User: The target is the tRNA threonylcarbamoyladenosine biosynthesis protein TsaE.

Target sequence: MIDAENIVVATSDDMHAFGVRLGRSLSAGDLLVLTGPLGAGKTTLARGIGEGLGVRGPVTSPTFVLARTHPSIVGGPPLVHVDAYRLSEPIELDDLDIDFAGSVVLVEWGRGMVDAVASRWVDVEIERPTGAVGSDENEADAVDEPRHIRITRHDQDPA

Starting minibinder: SRELWERVKARAGQVKTLKEFYEFIALAREFAGKDEEKRKAVSAYKDDVDELHDPDADPAYQARFFRQQAASLVVELEILQR

Computed backbone of the complex, before any changes:
């Protein structure tokens, strides 16, 4: 279970380590929505979550696949990794036939989509500092920019 | 064709085994024809199942895994038809 509300993550190695800790705390029925701009660290976090859960195969962003299921290799729940970027309607997410109750589900770009299929989820929003400049060759020695992770729990009973 | 598409959707709902998943993939590939994006999607789903399925899992777990992957490919192909 996720219990932190705001977190500062200094490096991409720290993002991965946070993902591992988060993954170890997750159980079947947990649903996470990852939000953040390109390069924010969503895939690094997802890889860590997969490692913490003990799932098969490397967790990578699905390029040509909407949903990828990673079975557990340690007797835990599977991880279903979803890229909702190209979905237009929440009904399309439902059509993926995901076993939400039996799985840990991680939805990238899922804001506004999951409330049609779930009453409980956790938003994990990764923010980059305002005004930060991107890396270029003249700054090749610069360290990673810190990321701010905001975690918001949605736990509403529709009845 | 429209008939082929309806067969692809119907077959997806019936997949329970790896063999049935491969038969579904063959049908989906036939539907994709020469459409490169559809062919890439079909190949990606086959490759994912080859990499990730657990042949030692109980049959009910395996059936849910294959059905979910088939359903996901149907949604992908619907998106690519827009």
């Amino acid at each position: 279970m996720i219990d932190a509300e705001n977190i500062v993550v200094a490096t991409s190695d720290d993002m991965h380590a946070f993902g591992v800790r988060l993954g170890r705390s997750l159980s079947a029925g947990d649903l996470l929505v990852l939000t953040g701009p390109l390069g924010a660290g969503k895939t690094t976090l997802a890889r860590g979550i997969g490692e913490g859960l003990g799932v098969r195969g490397p967790v990578t962003s699905p390029t040509f696949v909407l949903a990828r299921t990673h079975p557990s290799i340690v007797g835990g729940p599977p991880l279903v990794h979803v890229d909702a970027y190209r979905l237009s309607e929440p009904i399309e997410l439902d059509d993926l036939d995901i076993d939400f109750a039996g799985s840990v589900v991680l939805v990238e770009w899922g804001r506004g989509m999951v409330d049609a299929v779930a009453s409980r989820w956790v938003d994990v929003e990764i923010e980059r500092p305002t005004g930060a400049v991107g890396s270029d060759e003249n700054e090749a020695d610069a360290v990673d920019e810190p990321r701010h992770i905001r975690i918001t729990r949605h736990d509403q009973d529709p009845a | 064709s429209r008939e082929l598409w309806e067969r692809v959707k119907a077959r997806a709902g019936q997949v329970k085994t790896l063999k049935e998943f491969y038969e579904f993939i063959a049908l989906a590939r036939e539907f994709a024809g020469k459409d490169e994006e559809k062919r890439k999607a079909v190949s990606a789903y086959k490759d994912d199942v080859d990499e990730l399925h657990d042949p030692d899992a109980d049959p009910a777990y395996q059936a849910r895994f294959f059905r979910q992957q088939a359903a996901s490919l149907v949604v992908e192909l619907e998106i690519l038809q827009r």

Model: All structures and binding outcomes here are computational predictions, not measurements.

User: The first trial pairs L52Q with V75N. Binder L52, in helix 3, rests against target R56, R68 and H70; V75, in helix 4, against target L66, D95 and L96. Would this variant lose grip?

Model: Yes, its predicted grip loosens greatly. No reliable bound arrangement emerges. Making both hydrophobic side chains polar probably costs packing, though their effects can't be separated here.

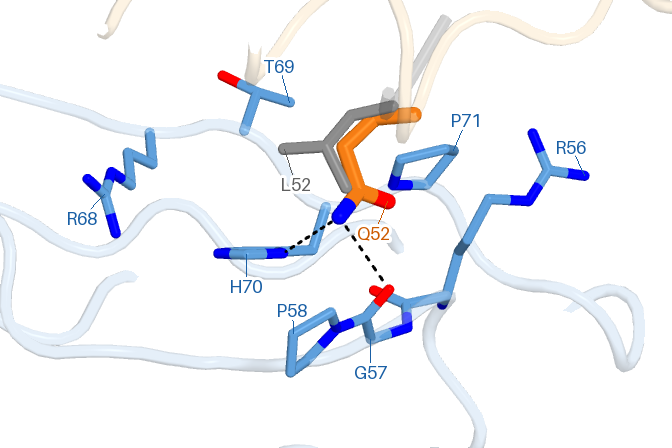
L52Q near target R56, R68 and H70, with the old side chain gray, the new one orange and target residues blue. Here and below, any dashes link polar atoms that lie close in one sampled model; the text counts only contacts that most of the models share.

User: Binder A41, in helix 3, grazes target F64, and A71, in helix 4, grazes target D95, L96 and D97. Would A41M with A71Y hurt how the binder sticks?

Model: Yes, it's predicted to hurt badly. M41 only brushes target F64 and R86, while Y71 lies against L96 and D97. Binder K40 leaves target F64, and binder Q68 loses its hydrogen bond to target L96. Added bulk at either site may shift the binder.

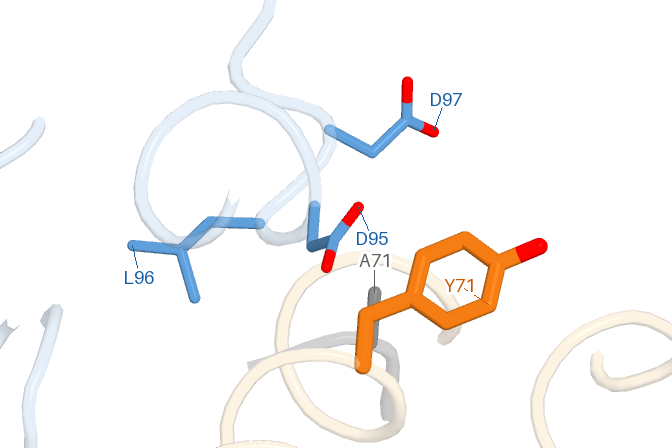
A71Y beside target D95, L96 and D97.

User: Back to binder L52, against target R56, R68 and H70. Is the binder worse after L52N alone than the template, the best design so far?

Model: Yes, it's predicted to bind far worse, with no dependable placement on the target. Leucine's hydrophobic surface seems necessary here. The starting design remains the template.

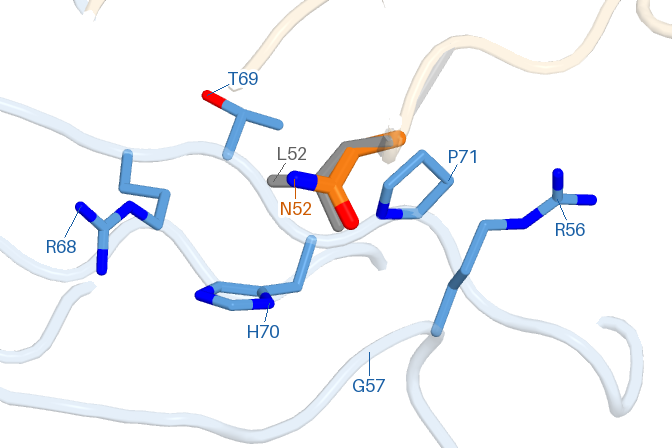
L52N overlaid on the earlier design's pose, near target R56, R68 and H70.

User: Binder D48, in helix 3, lies against target R68 and forms a salt bridge with it. Say whether D48Y raises binding.

Model: It doesn't; it lowers predicted binding. Y48 still touches R68 and hydrogen-bonds to the backbone of target T69, but that apparently doesn't repay the lost salt bridge.

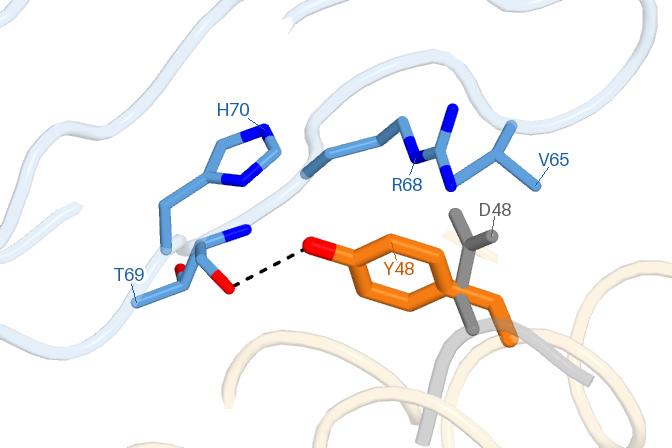
D48Y with target V65, R68, T69 and H70.

User: Binder K40, in helix 3, touches target F64, and R67, in helix 4, pairs with target D97. Would a variant with K40L and R67K lose grip?

Model: No, its grip is expected to tighten, and both mutations enter the template. L40 keeps the F64 contact, K67 keeps the D97 salt bridge, and binder E51 gains one with target R68. Leucine plausibly suits an aromatic ring better, but neither mutation can be credited alone.

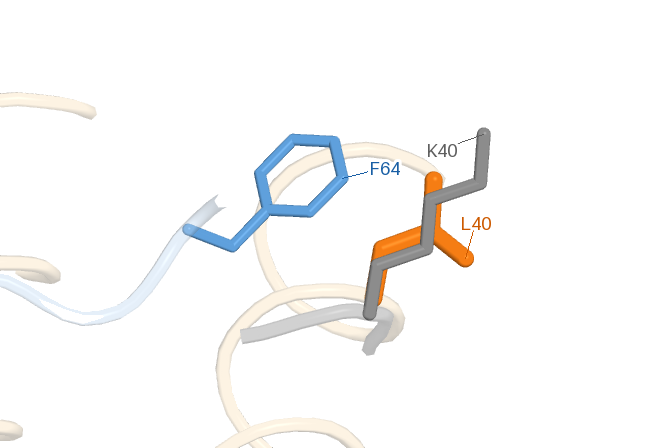
K40L beside target F64.

User: Binder Y45, in helix 3, covers target V65 and hydrogen-bonds to the L66 backbone. Would Y45R hurt?

Model: Yes, it's predicted to hurt. R45 still meets V65 but bonds to the backbone of target A67 instead. The salt bridges from binder E51 to target R68 and binder E76 to target R86 disappear. The ring may seat this region better than a flexible, charged chain.

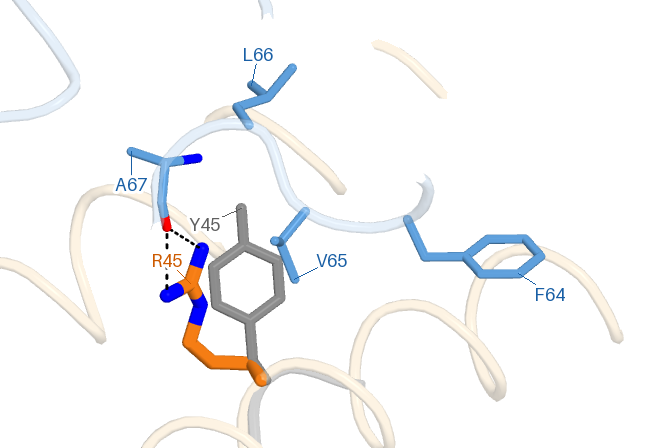
Y45R along target F64, V65, L66 and A67.

User: Binder Q68, in helix 4, hydrogen-bonds to target T69 and the L96 backbone. Is the binder worse than the template after Q68G?

Model: Yes, it binds worse in the model. G68 hardly reaches L96, and both bonds vanish, which probably outweighs a salt bridge gained between binder R64 and target D99. Glycine also tends to destabilize helices.

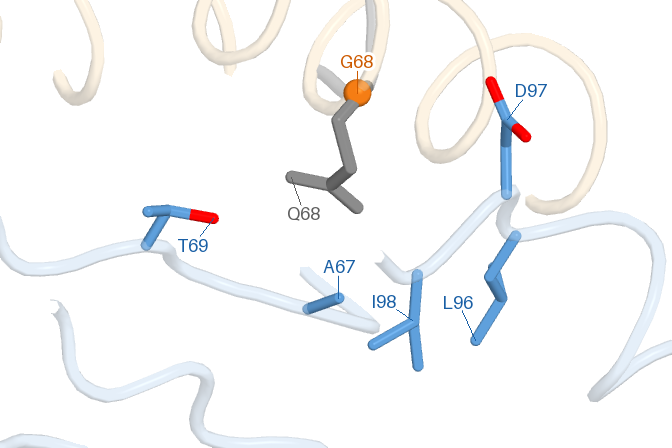
Q68G near target T69 and L96.

User: Binder R82, at the chain's end, hydrogen-bonds to target S88 and forms a salt bridge with E92. Say whether R82N raises binding.

Model: It doesn't; computed binding falls. N82 makes no lasting contact, and binder I79 comes off target L66. Asparagine likely lacks the reach and charge to engage E92.

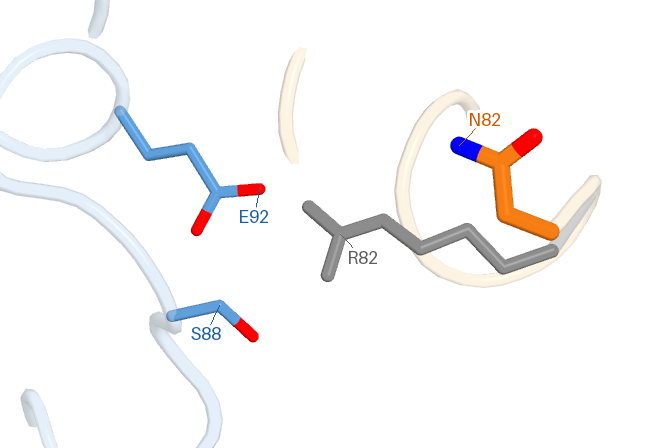
R82N with target S88 and E92.

User: Binder A71 only skims target D95, L96 and D97. If the A71K variant were made, would it lose grip?

Model: No, its predicted grip tightens, so A71K joins the template. K71 lies against D97, and binder D54 gains contact with target P71. A flexible, positive side chain probably suits this acidic patch, although K71 shows no salt bridge.

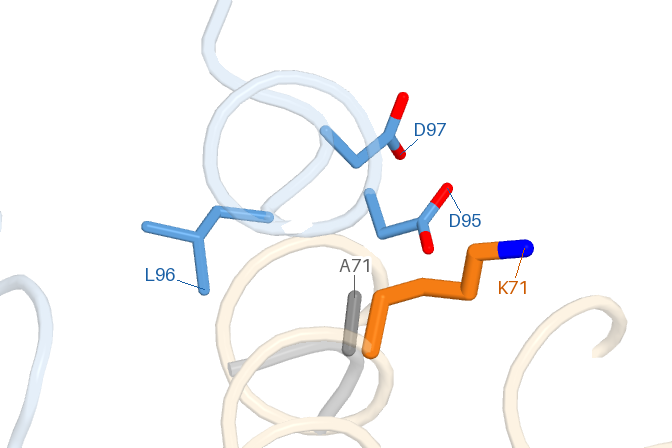
A71K beside target D95, L96 and D97.

User: Would Y45Q hurt, replacing the binder tyrosine that meets target V65 and the L66 backbone?

Model: Yes, it's expected to weaken binding. Q45 merely brushes target V65 and A67, and the backbone bond is gone. With arginine also falling short, tyrosine's combination of ring and hydroxyl looks important.

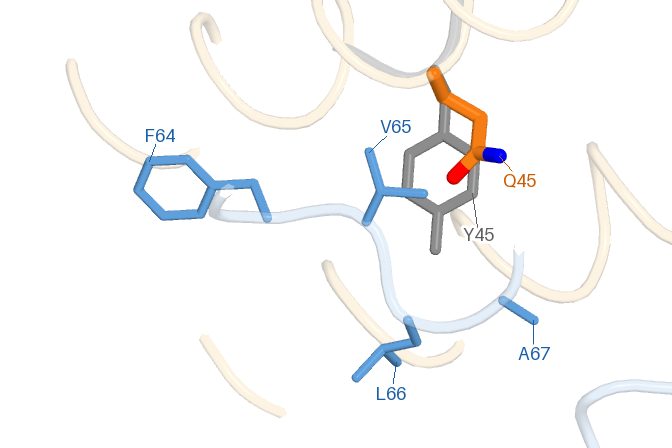
Y45Q along target F64, V65, L66 and A67.

User: In helix 4, binder E76 touches target F64 and L66 and forms a salt bridge with R86, while binder L80 also touches F64. Is the binder worse than the template after E76V with L80A?

Model: Yes, its modelled binding is far worse. V76 keeps only L66, and A80 has no stable contact. Losing the salt bridge and the packing around F64 could both matter; this trial doesn't separate them.

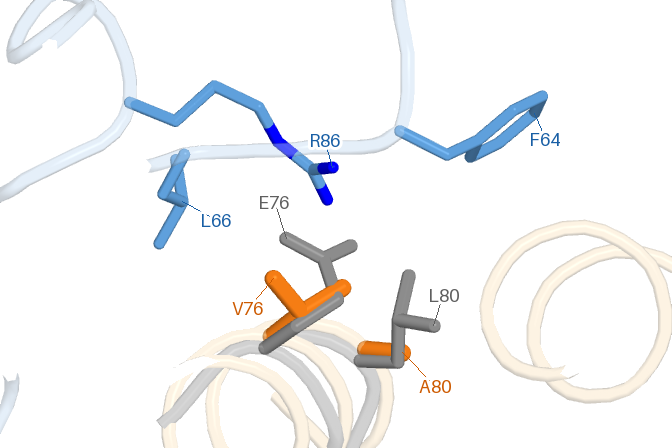
E76V and L80A with target F64, L66 and R86.

User: Binder D48 still pairs with target R68. Say whether D48I raises binding.

Model: It doesn't; predicted binding drops. I48 presses against target V65 and R68 but offers the arginine no polar partner, which may explain the loss.

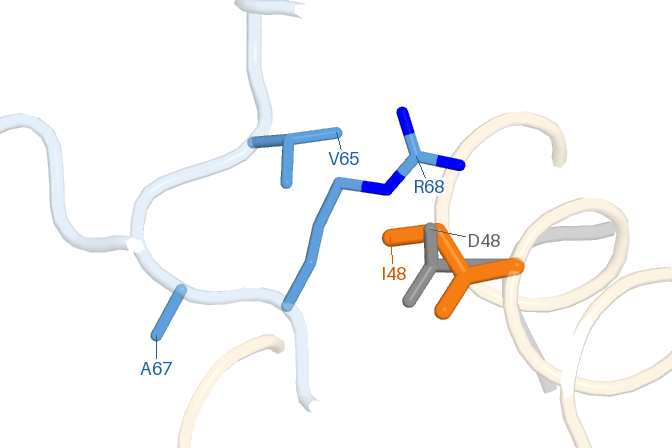
D48I near target V65, A67 and R68.

User: And if D48S replaced that same partner of target R68, would the binder lose grip?

Model: No, its grip is predicted to tighten, and D48S goes into the template. S48 hydrogen-bonds to R68, and binder R82 gains a bond to the backbone of target R86. Set beside tyrosine and isoleucine, this suggests the position needs a small polar group, not necessarily a charge, perhaps because binder E51 already pairs with R68.

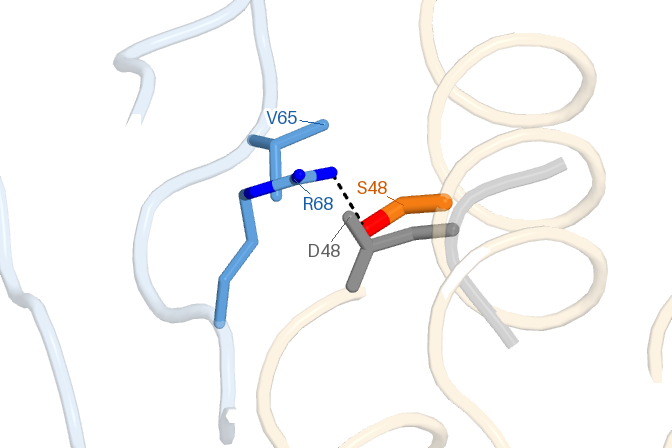
D48S near target V65 and R68.

User: Binder L40 and A41 both now sit against target F64. Would L40I with A41K hurt?

Model: Yes, the pair is predicted to hurt. I40 loses steady contact. K41 bonds to the F64 backbone but brings its positive charge near target R86, and binder E37 and E76 come away from F64. Lost packing, repulsion or both may be responsible.

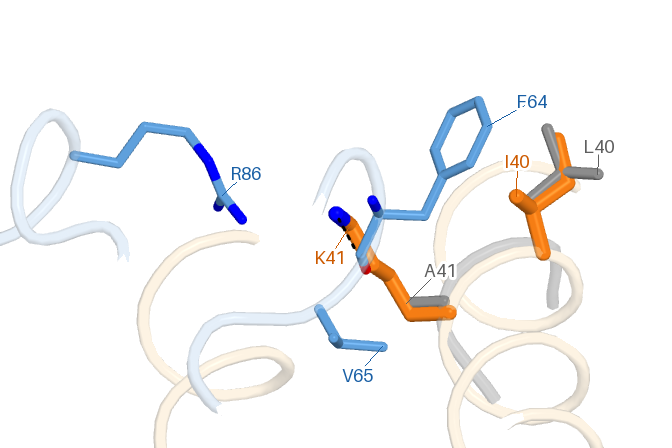
L40I and A41K with target F64, V65 and R86.

User: Binder K67 forms a salt bridge with target D97. Is the binder worse than the template after K67N?

Model: No, it's predicted to bind about the same, and the template keeps K67. N67 only grazes D97, but binder K71 takes over the salt bridge, which probably compensates.

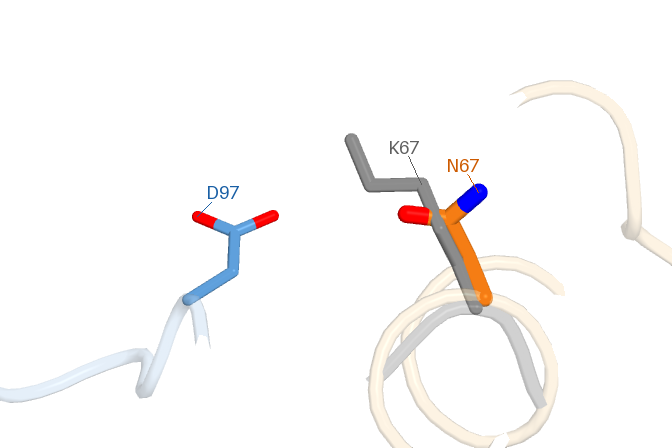
K67N beside target D97.

User: Which design is best overall?

Model: The one carrying K40L, D48S, R67K and A71K, which is predicted to bind far better than the start, with a confidently modelled interface.

Final sequence: SRELWERVKARAGQVKTLKEFYEFIALAREFAGKDEEKRLAVSAYKDSVDELHDPDADPAYQARFFKQQAKSLVVELEILQR

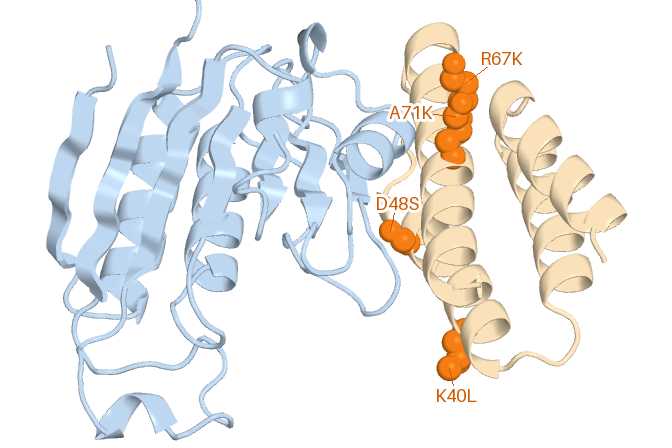
The whole final complex, with the target pale blue, the binder pale orange and the side chains that differ from the start as orange spheres.

User: What does this target want from a binder?

Model: The predictions favor hydrophobic packing from helices 3 and 4. Binder L40, A41 and L80 surround target F64, Y45 covers target V65, L52 meets target R68 and H70, and V75 and I79 share target L66. Of these, only Y45 and L52 are probed by single mutations.

They also favor well-matched polar partners: serine at binder 48 and glutamate at 51 for target R68, glutamine at 68 for the target's L96 backbone, glutamate at 76 for target R86, and arginine at 82 for target S88 and E92. Target D97 appears to want positive charge nearby, though with lysine at binder 71, the one at 67 seems dispensable.

They argue against small polar replacements for binder L52, bulky or hydrophobic residues at 48, giving up the tyrosine at 45, and shortening Q68 or R82. Less certainly, since the evidence comes from paired mutations, they disfavor enlarging A41, placing tyrosine at 71, and thinning the packing around target F64.